Mutational analysis of a minibinder against a Sphingobacterium Dps family protein

The surface covered by the binder was a largely helical face of a Dps family protein from Sphingobacterium, on which exposed hydrophobic side chains lay among charged ones. The binder, an 87-residue miniprotein, met this face with its second and third helices.

Target sequence: MQTNIGLTAPNADAVAAELAKLLADEFVLYIKTRNAHWNVTGDNFHANHIFFEEQYKQLDALIDSVAERMRKIGHYAPASMKMYSELTHLTEYSERANDGIGFMKDLLKDHESIIEFIRGNITPFSEKFKDYGTSDFVTGIMETHEEMAWMIRSNFR

Starting binder sequence: HDDDDDDDSDEDELERARREREEARRRRARFLNRMIARLREAIAELESSGDNNEARDAELAWLKRLLANMLEYRANLRRRERRRSSQ

Predicted structure:
């Protein structure tokens, strides 16, 4: 594939492969956060219902941003549940209690996993693949997840 | 004439990065403002309900604590933006 944006095809391919994994994680996290919003029971229902809804709306915006970044570097974004389940590093929620704190602990682990994944790609994107734009882009995604993780921690206690 | 094939790729890349960061900051601010507004609505609804029990009081306290955390975070963001614009 030839690009006209100053990236070699192998470098753009490598960056796109990592963005596809990120997009899959974002979609899985989005669905898990919707699950929390739909199915939370127990104490603090009003706060939990509002909180989970606003969280998945933020994730929806992140999903769109990652997919658009893939388009900007010359790649189609994966757009099927089969692809997401194959690419994701996240595990589906399997707890039975559906309590708000249980959901939040599981979602927090996922946000932290995504933060770690992004942090591992910031330097290779810029230094190895010469894609400073995508390196800066995913740094912003990581900061959003750091903020969301902090907000989840605010519900503990 | 619209020949935008200029040679200033570093300046263009820096400009694009600045725009994307600003857009991300605005998106986060909108999310925060919307959550604050919805928490205030939920608090007002519970306060007006007339149900005085321990479960209602506990949820009201929880909503108010979360709101306070969100307001403090917003104030911190606004201070950071003020420092940026003063440079």
């Amino acid at each position: 594939m030839q690009t006209n944006i100053g990236l070699t095809a192998p470098n753009a391919d490598a960056v796109a492969a990592e963005l596809a994994k990120l997009l899959a994680d974002e979609f899985v996290l989005y669905i898990k956060t919707r699950n929390a919003h739909w199915n939370v029971t127990g104490d603090n229902f009003h706060a939990n219902h509002i909180f989970f809804e606003e969280q998945y709306k933020q994730l929806d915006a992140l999903i769109d941003s990652v997919a658009e970044r893939m388009r900007k570097i010359g790649h189609y974004a994966p757009a099927s549940m089969k692809m997401y389940s194959e690419l994701t590093h996240l595990t589906e929620y399997s707890e039975r209690a559906n309590d708000g704190i249980g959901f939040m602990k599981d979602l927090l682990k996922d946000h932290e996993s995504i933060i770690e994944f992004i942090r591992g790609n910031i330097t290779p994107f810029s230094e190895k693949f010469k894609d400073y734009g995508t390196s800066d882009f995913v740094t912003g995604i990581m900061e959003t997840h750091e903020e969301m993780a902090w907000m989840i921690r605010s519900n503990f206690r | 004439h619209d020949d935008d094939d200029d040679d200033d790729s570093d300046e263009d890349e820096l400009e694009r990065a600045r725009r994307e960061r600003e857009e991300a900051r605005r998106r986060r601010a909108r999310f925060l403002n919307r959550m604050i507004a919805r928490l205030r609505e939920a608090i007002a609804e519970l306060e007006s309900s007339g149900d005085n029990n321990e479960a209602r009081d506990a949820e009201l306290a929880w909503l108010k604590r979360l709101l306070a955390n969100m307001l403090e975070y917003r104030a911190n963001l606004r201070r950071r933006e003020r420092r940026r614009s003063s440079q």

On the target, Ile50, Phe51, Trp150 and Met151 offered nonpolar surface, while Glu53, Glu54, Asp136 and Glu147 supplied negative charge. Loop residues Asp43, Asn44 and Arg157 also belonged to the site. All structures were computed, and every statement about binding is a prediction drawn from a modeled interface, not a measurement. Each trial introduced one mutation into the template, meaning the best design up to that point.

Trial 1. Mutating binder Tyr73 to Lys appeared to leave predicted affinity for the target much lower. The tyrosine had rested against target Glu147 and Trp150, whereas the lysine variant could not be placed on the target with confidence, so its contacts could not be read. Although lysine might in principle have paired with the glutamate, the result suggested that this position needed a flat ring more than a flexible, charged chain. The starting design remained the template.

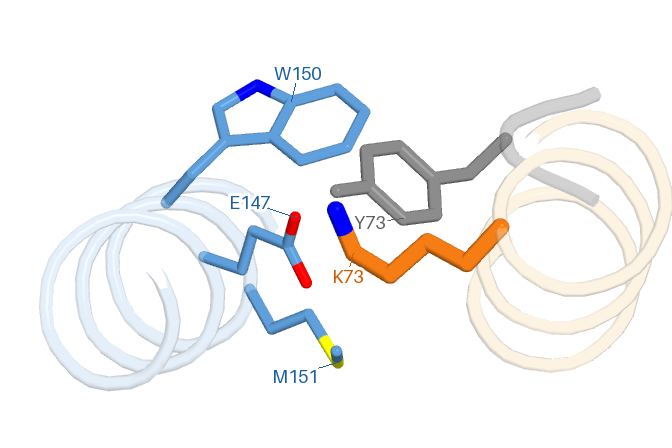
Tyr73 to Lys beside target Glu147, Trp150 and Met151, with the old side chain in gray, the new one in orange and target residues in blue. Only one of the repeated predictions is pictured each time, with dashes for its possible hydrogen bonds; the text counts only contacts that most of the models share.

Trial 2. When the binder took on Arg28 to Lys, its predicted engagement with the target was severely impaired. The arginine had lain against target Thr144, donated a hydrogen bond to it and formed a salt bridge with Glu147. Lysine kept the salt bridge but lost the threonine, and contacts also rearranged along the binder's third helix. Positive charge alone was apparently insufficient, probably because the broad guanidinium group of arginine could serve both partners at once. The mutation was discarded.

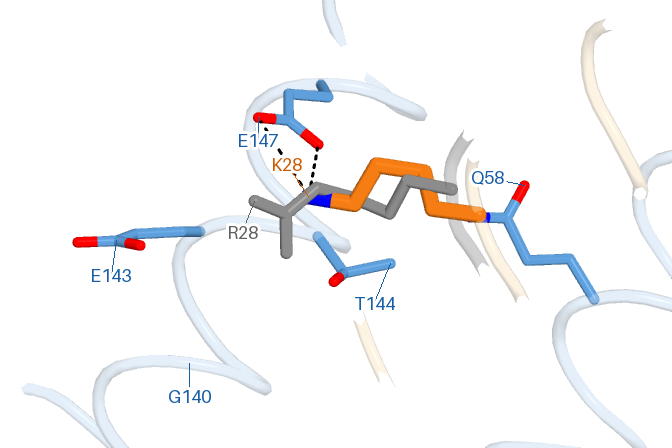
Arg28 to Lys, with target residues including Thr144 and Glu147.

Trial 3. With Asn69 to Leu, the predicted affinity of the binder rose. The asparagine had only grazed target Trp150 and Ser154, while leucine settled against Ser154. Nearby, binder Leu66 gained contact with target Ala47 and Phe51, and Tyr73 formed a hydrogen bond to Glu147, although Trp62 drew away from target Asn155 and Met70 from Trp150. Replacing an underused polar amide with a nonpolar side chain plausibly helped the third helix seat itself. Leu69 was carried forward in the new template.

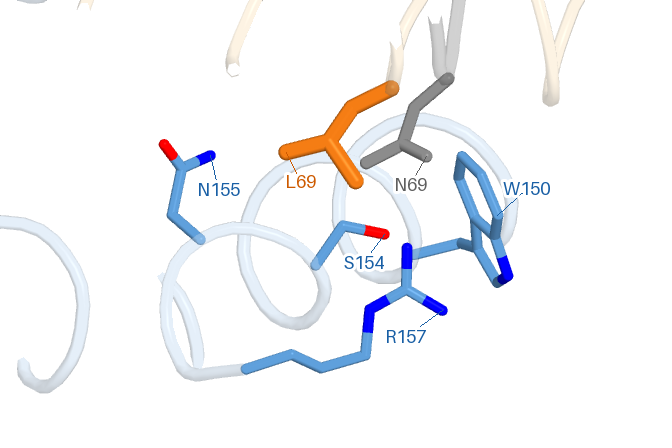
Asn69 to Leu among target Trp150, Ser154, Asn155 and Arg157.

Trial 4. Changing binder Phe31 to Ile seemed to leave computed affinity far lower. The phenyl ring had spanned target Lys57, Gln58 and Ala61, of which isoleucine reached only Lys57. The whole binder shifted, gaining some contacts along its third helix but losing the salt bridge between its Arg34 and target Glu54. A shorter, branched side chain probably could not cover this stretch of helix and hold the binder in register, so hydrophobicity alone did not suffice. Phe31 was retained.

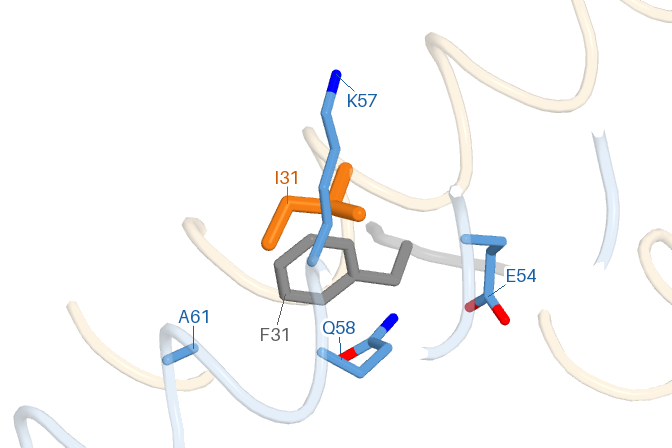
Phe31 to Ile opposite target Glu54, Lys57, Gln58 and Ala61.

Trial 5. Once the binder carried Leu46 to Tyr, its modeled engagement with the target was enhanced. The leucine had made no consistent contact, but tyrosine reached target His46, lying against it and forming a hydrogen bond, while binder Glu59 gave up its own packing with that histidine. The longer side chain, combining a ring with a hydroxyl group, seemed well matched to an imidazole that was both aromatic and polar. Tyr46 joined Leu69 in the template.

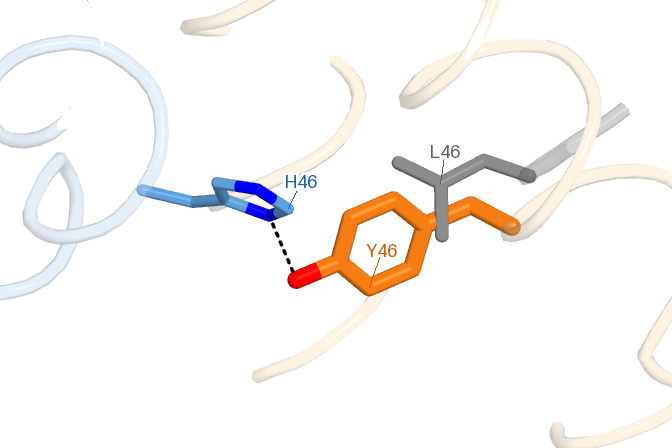
Leu46 to Tyr next to target His46.

Trial 6. With binder Glu13 changed to Gln, predicted affinity stayed about where it was. The glutamate had brushed target Tyr132, and glutamine made similarly marginal contact with Tyr132 and Gly133. Removing the charge while keeping the shape evidently mattered little at this edge of the interface, and the template was unchanged.

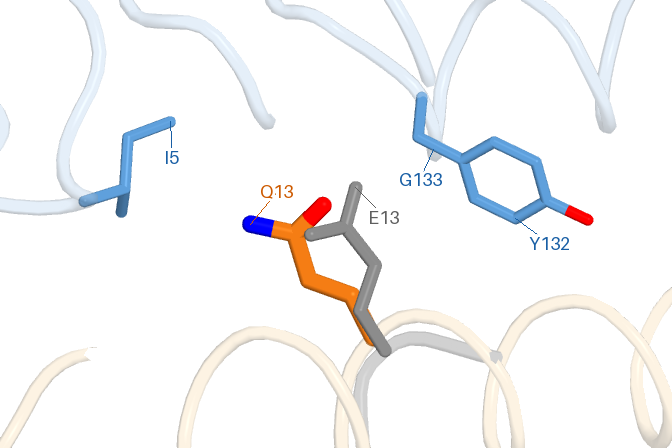
Glu13 to Gln near target Ile5, Tyr132 and Gly133, with the old binder superposed on the new pose.

Trial 7. Replacing binder Tyr73 with His appeared to leave predicted affinity higher. In the template, the tyrosine had lain against target Trp150 and Met151 and hydrogen bonded to Glu147. Histidine preserved both nonpolar contacts and made its hydrogen bond to Ser154 instead, while binder Leu77 came into contact with Glu147. Taken with the lysine of trial 1, this suggested that the site favored an aromatic ring, and that a compact one bearing polar nitrogens fitted better than the longer phenol. His73 was adopted into the template.

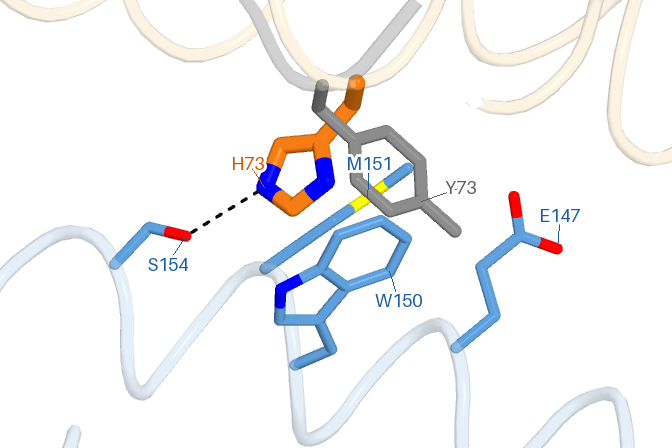
Tyr73 to His among target Glu147, Trp150, Met151 and Ser154.

Trial 8. When the binder took on Met35 to Phe, its predicted engagement was impaired. Methionine had fitted against target Phe51 and Glu54, and phenylalanine kept these contacts while adding Ile50. However, binder Leu39 lost Ile50, Arg28 no longer lay against Glu147 and Ala58 left Asp43, though Glu59 and Trp62 made some gains. The rigid ring may have displaced neighbors that the flexible methionine had accommodated. Met35 was kept.

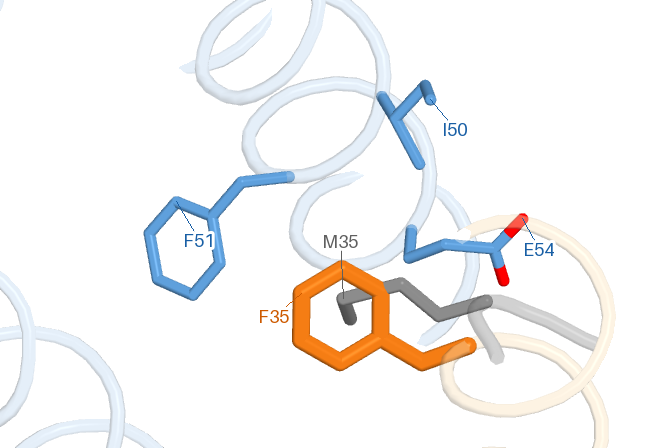
Met35 to Phe facing target Ile50, Phe51 and Glu54.

Trial 9. With Arg34 to Tyr, the computed affinity of the binder fell sharply. The arginine had lain along target Glu54 and formed a salt bridge with it, despite the nearby positive charge of Lys57. Tyrosine made only glancing contact with Lys57, and among other rearrangements, binder Arg38 also lost its salt bridge to Glu54. Any relief of repulsion from the lysine was probably outweighed by the loss of charge pairing at this glutamate. The mutation was not retained.

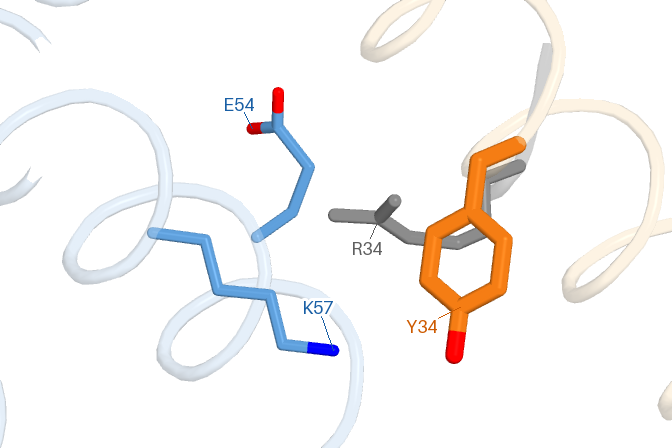
Arg34 to Tyr alongside target Glu54 and Lys57.

Trial 10. Mutating binder Ala17 to Ile seemed to leave predicted affinity essentially where it was. Both side chains rested against target Asp136, so the added bulk found no new partner, and a carboxylate would offer little to a larger hydrocarbon. Farther away, binder Ala58 lost its contact with target Asp43 and Trp62 its hydrogen bond to that residue, without evident cost. The template kept Ala17.

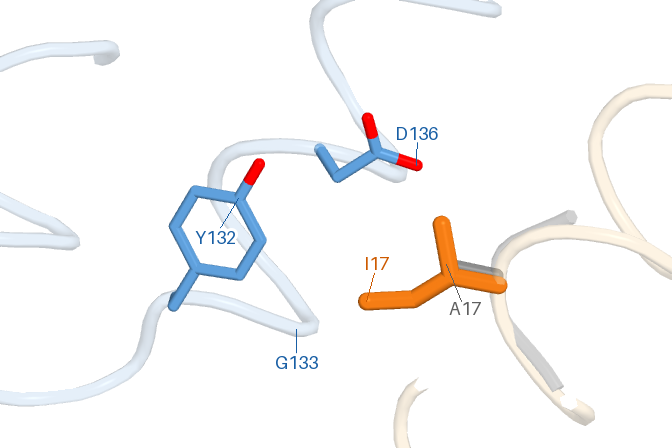
Ala17 to Ile near target Tyr132, Gly133 and Asp136.

Trial 11. Once the binder carried Trp62 to Leu, its modeled engagement was weakened. Tryptophan had covered the target loop at Asp43 and Asn44 and donated a hydrogen bond to Asp43. Leucine touched both residues but could not form that bond, and binder Ala58 drew away from Asp43. Because the same losses had been tolerated in trial 10, the smaller surface of leucine was perhaps the likelier cause. Trp62 remained in place.

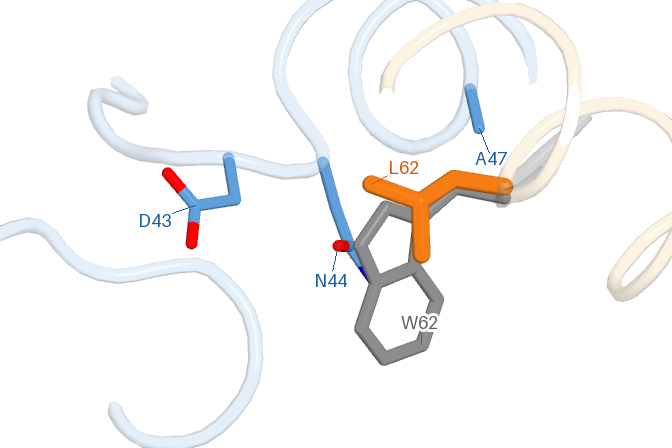
Trp62 to Leu beside target Asp43, Asn44 and Ala47.

Trial 12. With binder Asp8 changed to Ser, predicted affinity held roughly steady. This position lay in the first helix, and neither residue made lasting contact with the target. Binder Tyr46 lost its packing against target His46, and Trp62 its hydrogen bond to Asp43, but so remote a mutation offered no clear explanation for either change. The template stood as before.

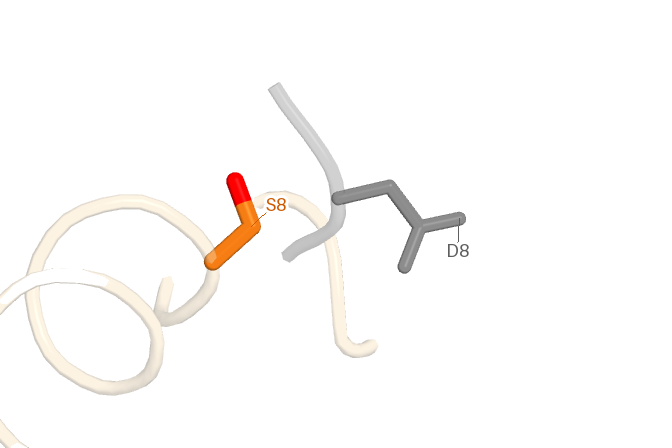
Asp8 to Ser, with the old binder superposed on the new pose and no target residue near enough to be drawn.

Trial 13. Exchanging binder Ala58 for Ile appeared to leave computed affinity much as it had been. Isoleucine, like alanine, touched only target Asp43, and the hydrogen bond from binder Trp62 to that aspartate again lapsed. As at position 17, extra nonpolar bulk seemed to gain nothing opposite an acidic side chain. The mutation was not carried forward.

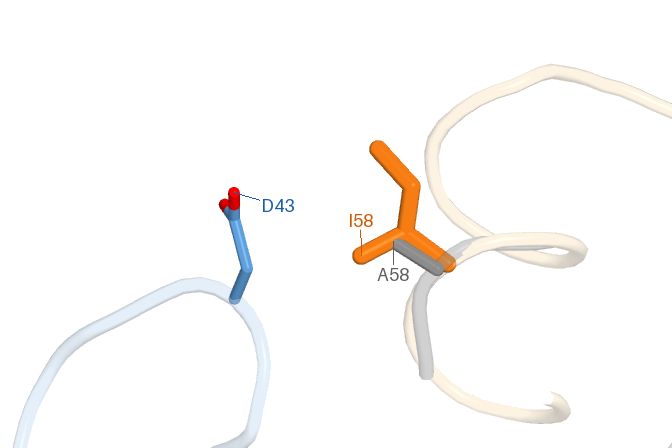
Ala58 to Ile next to target Asp43.

Trial 14. When the binder took on Arg27 to Lys, its predicted engagement was largely preserved. The arginine had only skimmed target Ala61 and Ser65, and lysine skimmed Ser65 alone. The same substitution had been very costly at neighboring position 28, but here the guanidinium group had no salt bridge or hydrogen bond with the target to lose, which probably explained the tolerance. Arg27 stayed in the template.

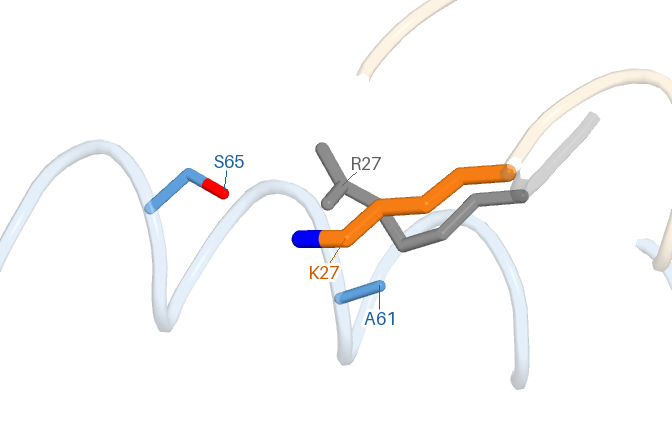
Arg27 to Lys near target Ala61 and Ser65.

Trial 15. With Leu32 to Tyr, the predicted affinity of the binder fell. Leucine had rested against target Met151, and tyrosine extended this contact to Glu147, with which binder Arg80 also gained a salt bridge. At the same time, binder Arg28 ceased to lie against Glu147, and Ala58 and Trp62 loosened their hold on Asp43. The larger ring may have crowded Arg28, although the contacts did not settle the cause. Leu32 was retained.

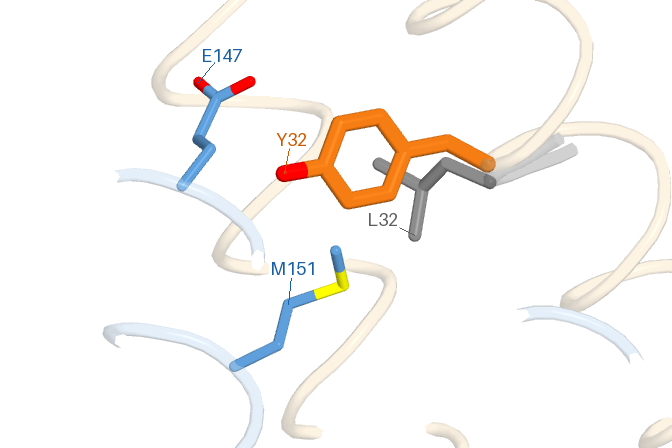
Leu32 to Tyr facing target Glu147 and Met151.

The best design overall was therefore that of trial 7, which combined Asn69 to Leu, Leu46 to Tyr and Tyr73 to His. Its interface was modeled with confidence, and its predicted binding was far better than that of the starting design.

Final binder sequence: HDDDDDDDSDEDELERARREREEARRRRARFLNRMIARLREAIAEYESSGDNNEARDAELAWLKRLLALMLEHRANLRRRERRRSSQ

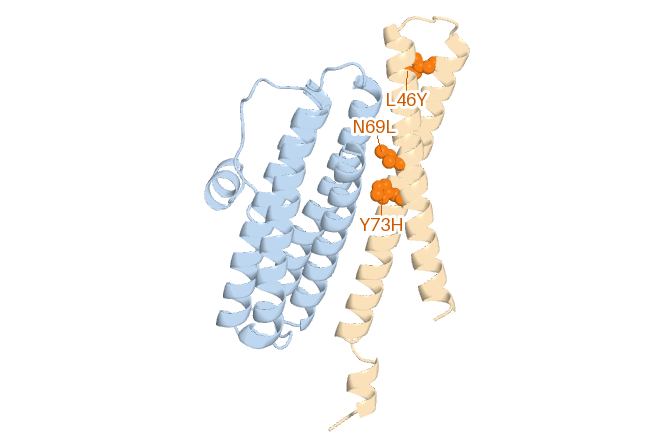
The final complex, with the target in pale blue, the binder in pale orange and the side chains that differ from the start as orange spheres.

Taken together, the predictions favored a binder anchored by both charge and shape. On its second helix, they called for arginine at position 28 to bridge target Thr144 and Glu147, arginine at 34 to pair with Glu54, and phenylalanine at 31 to span Lys57, Gln58 and Ala61. Tyrosine at 46 usefully extended the interface to target His46. On the third helix, they favored tryptophan at 62 over the Asp43 and Asn44 loop, leucine at 69 against Ser154, and histidine at 73 against Trp150 and Met151, with a hydrogen bond to Ser154.

The predictions disfavored lysine at binder positions 28 and 73, loss of the charge at 34, and smaller aliphatic side chains at 31 and 62. They also disfavored aromatic rings in place of Leu32 and Met35, where the target's Met151 and Phe51 seemed better served by the existing side chains. The substitutions tried at peripheral positions 8, 13, 17, 27 and 58 made little predicted difference. This surface appeared to reward rings where they had room to lie against it, and arginines placed to meet its glutamates, more than it rewarded added bulk.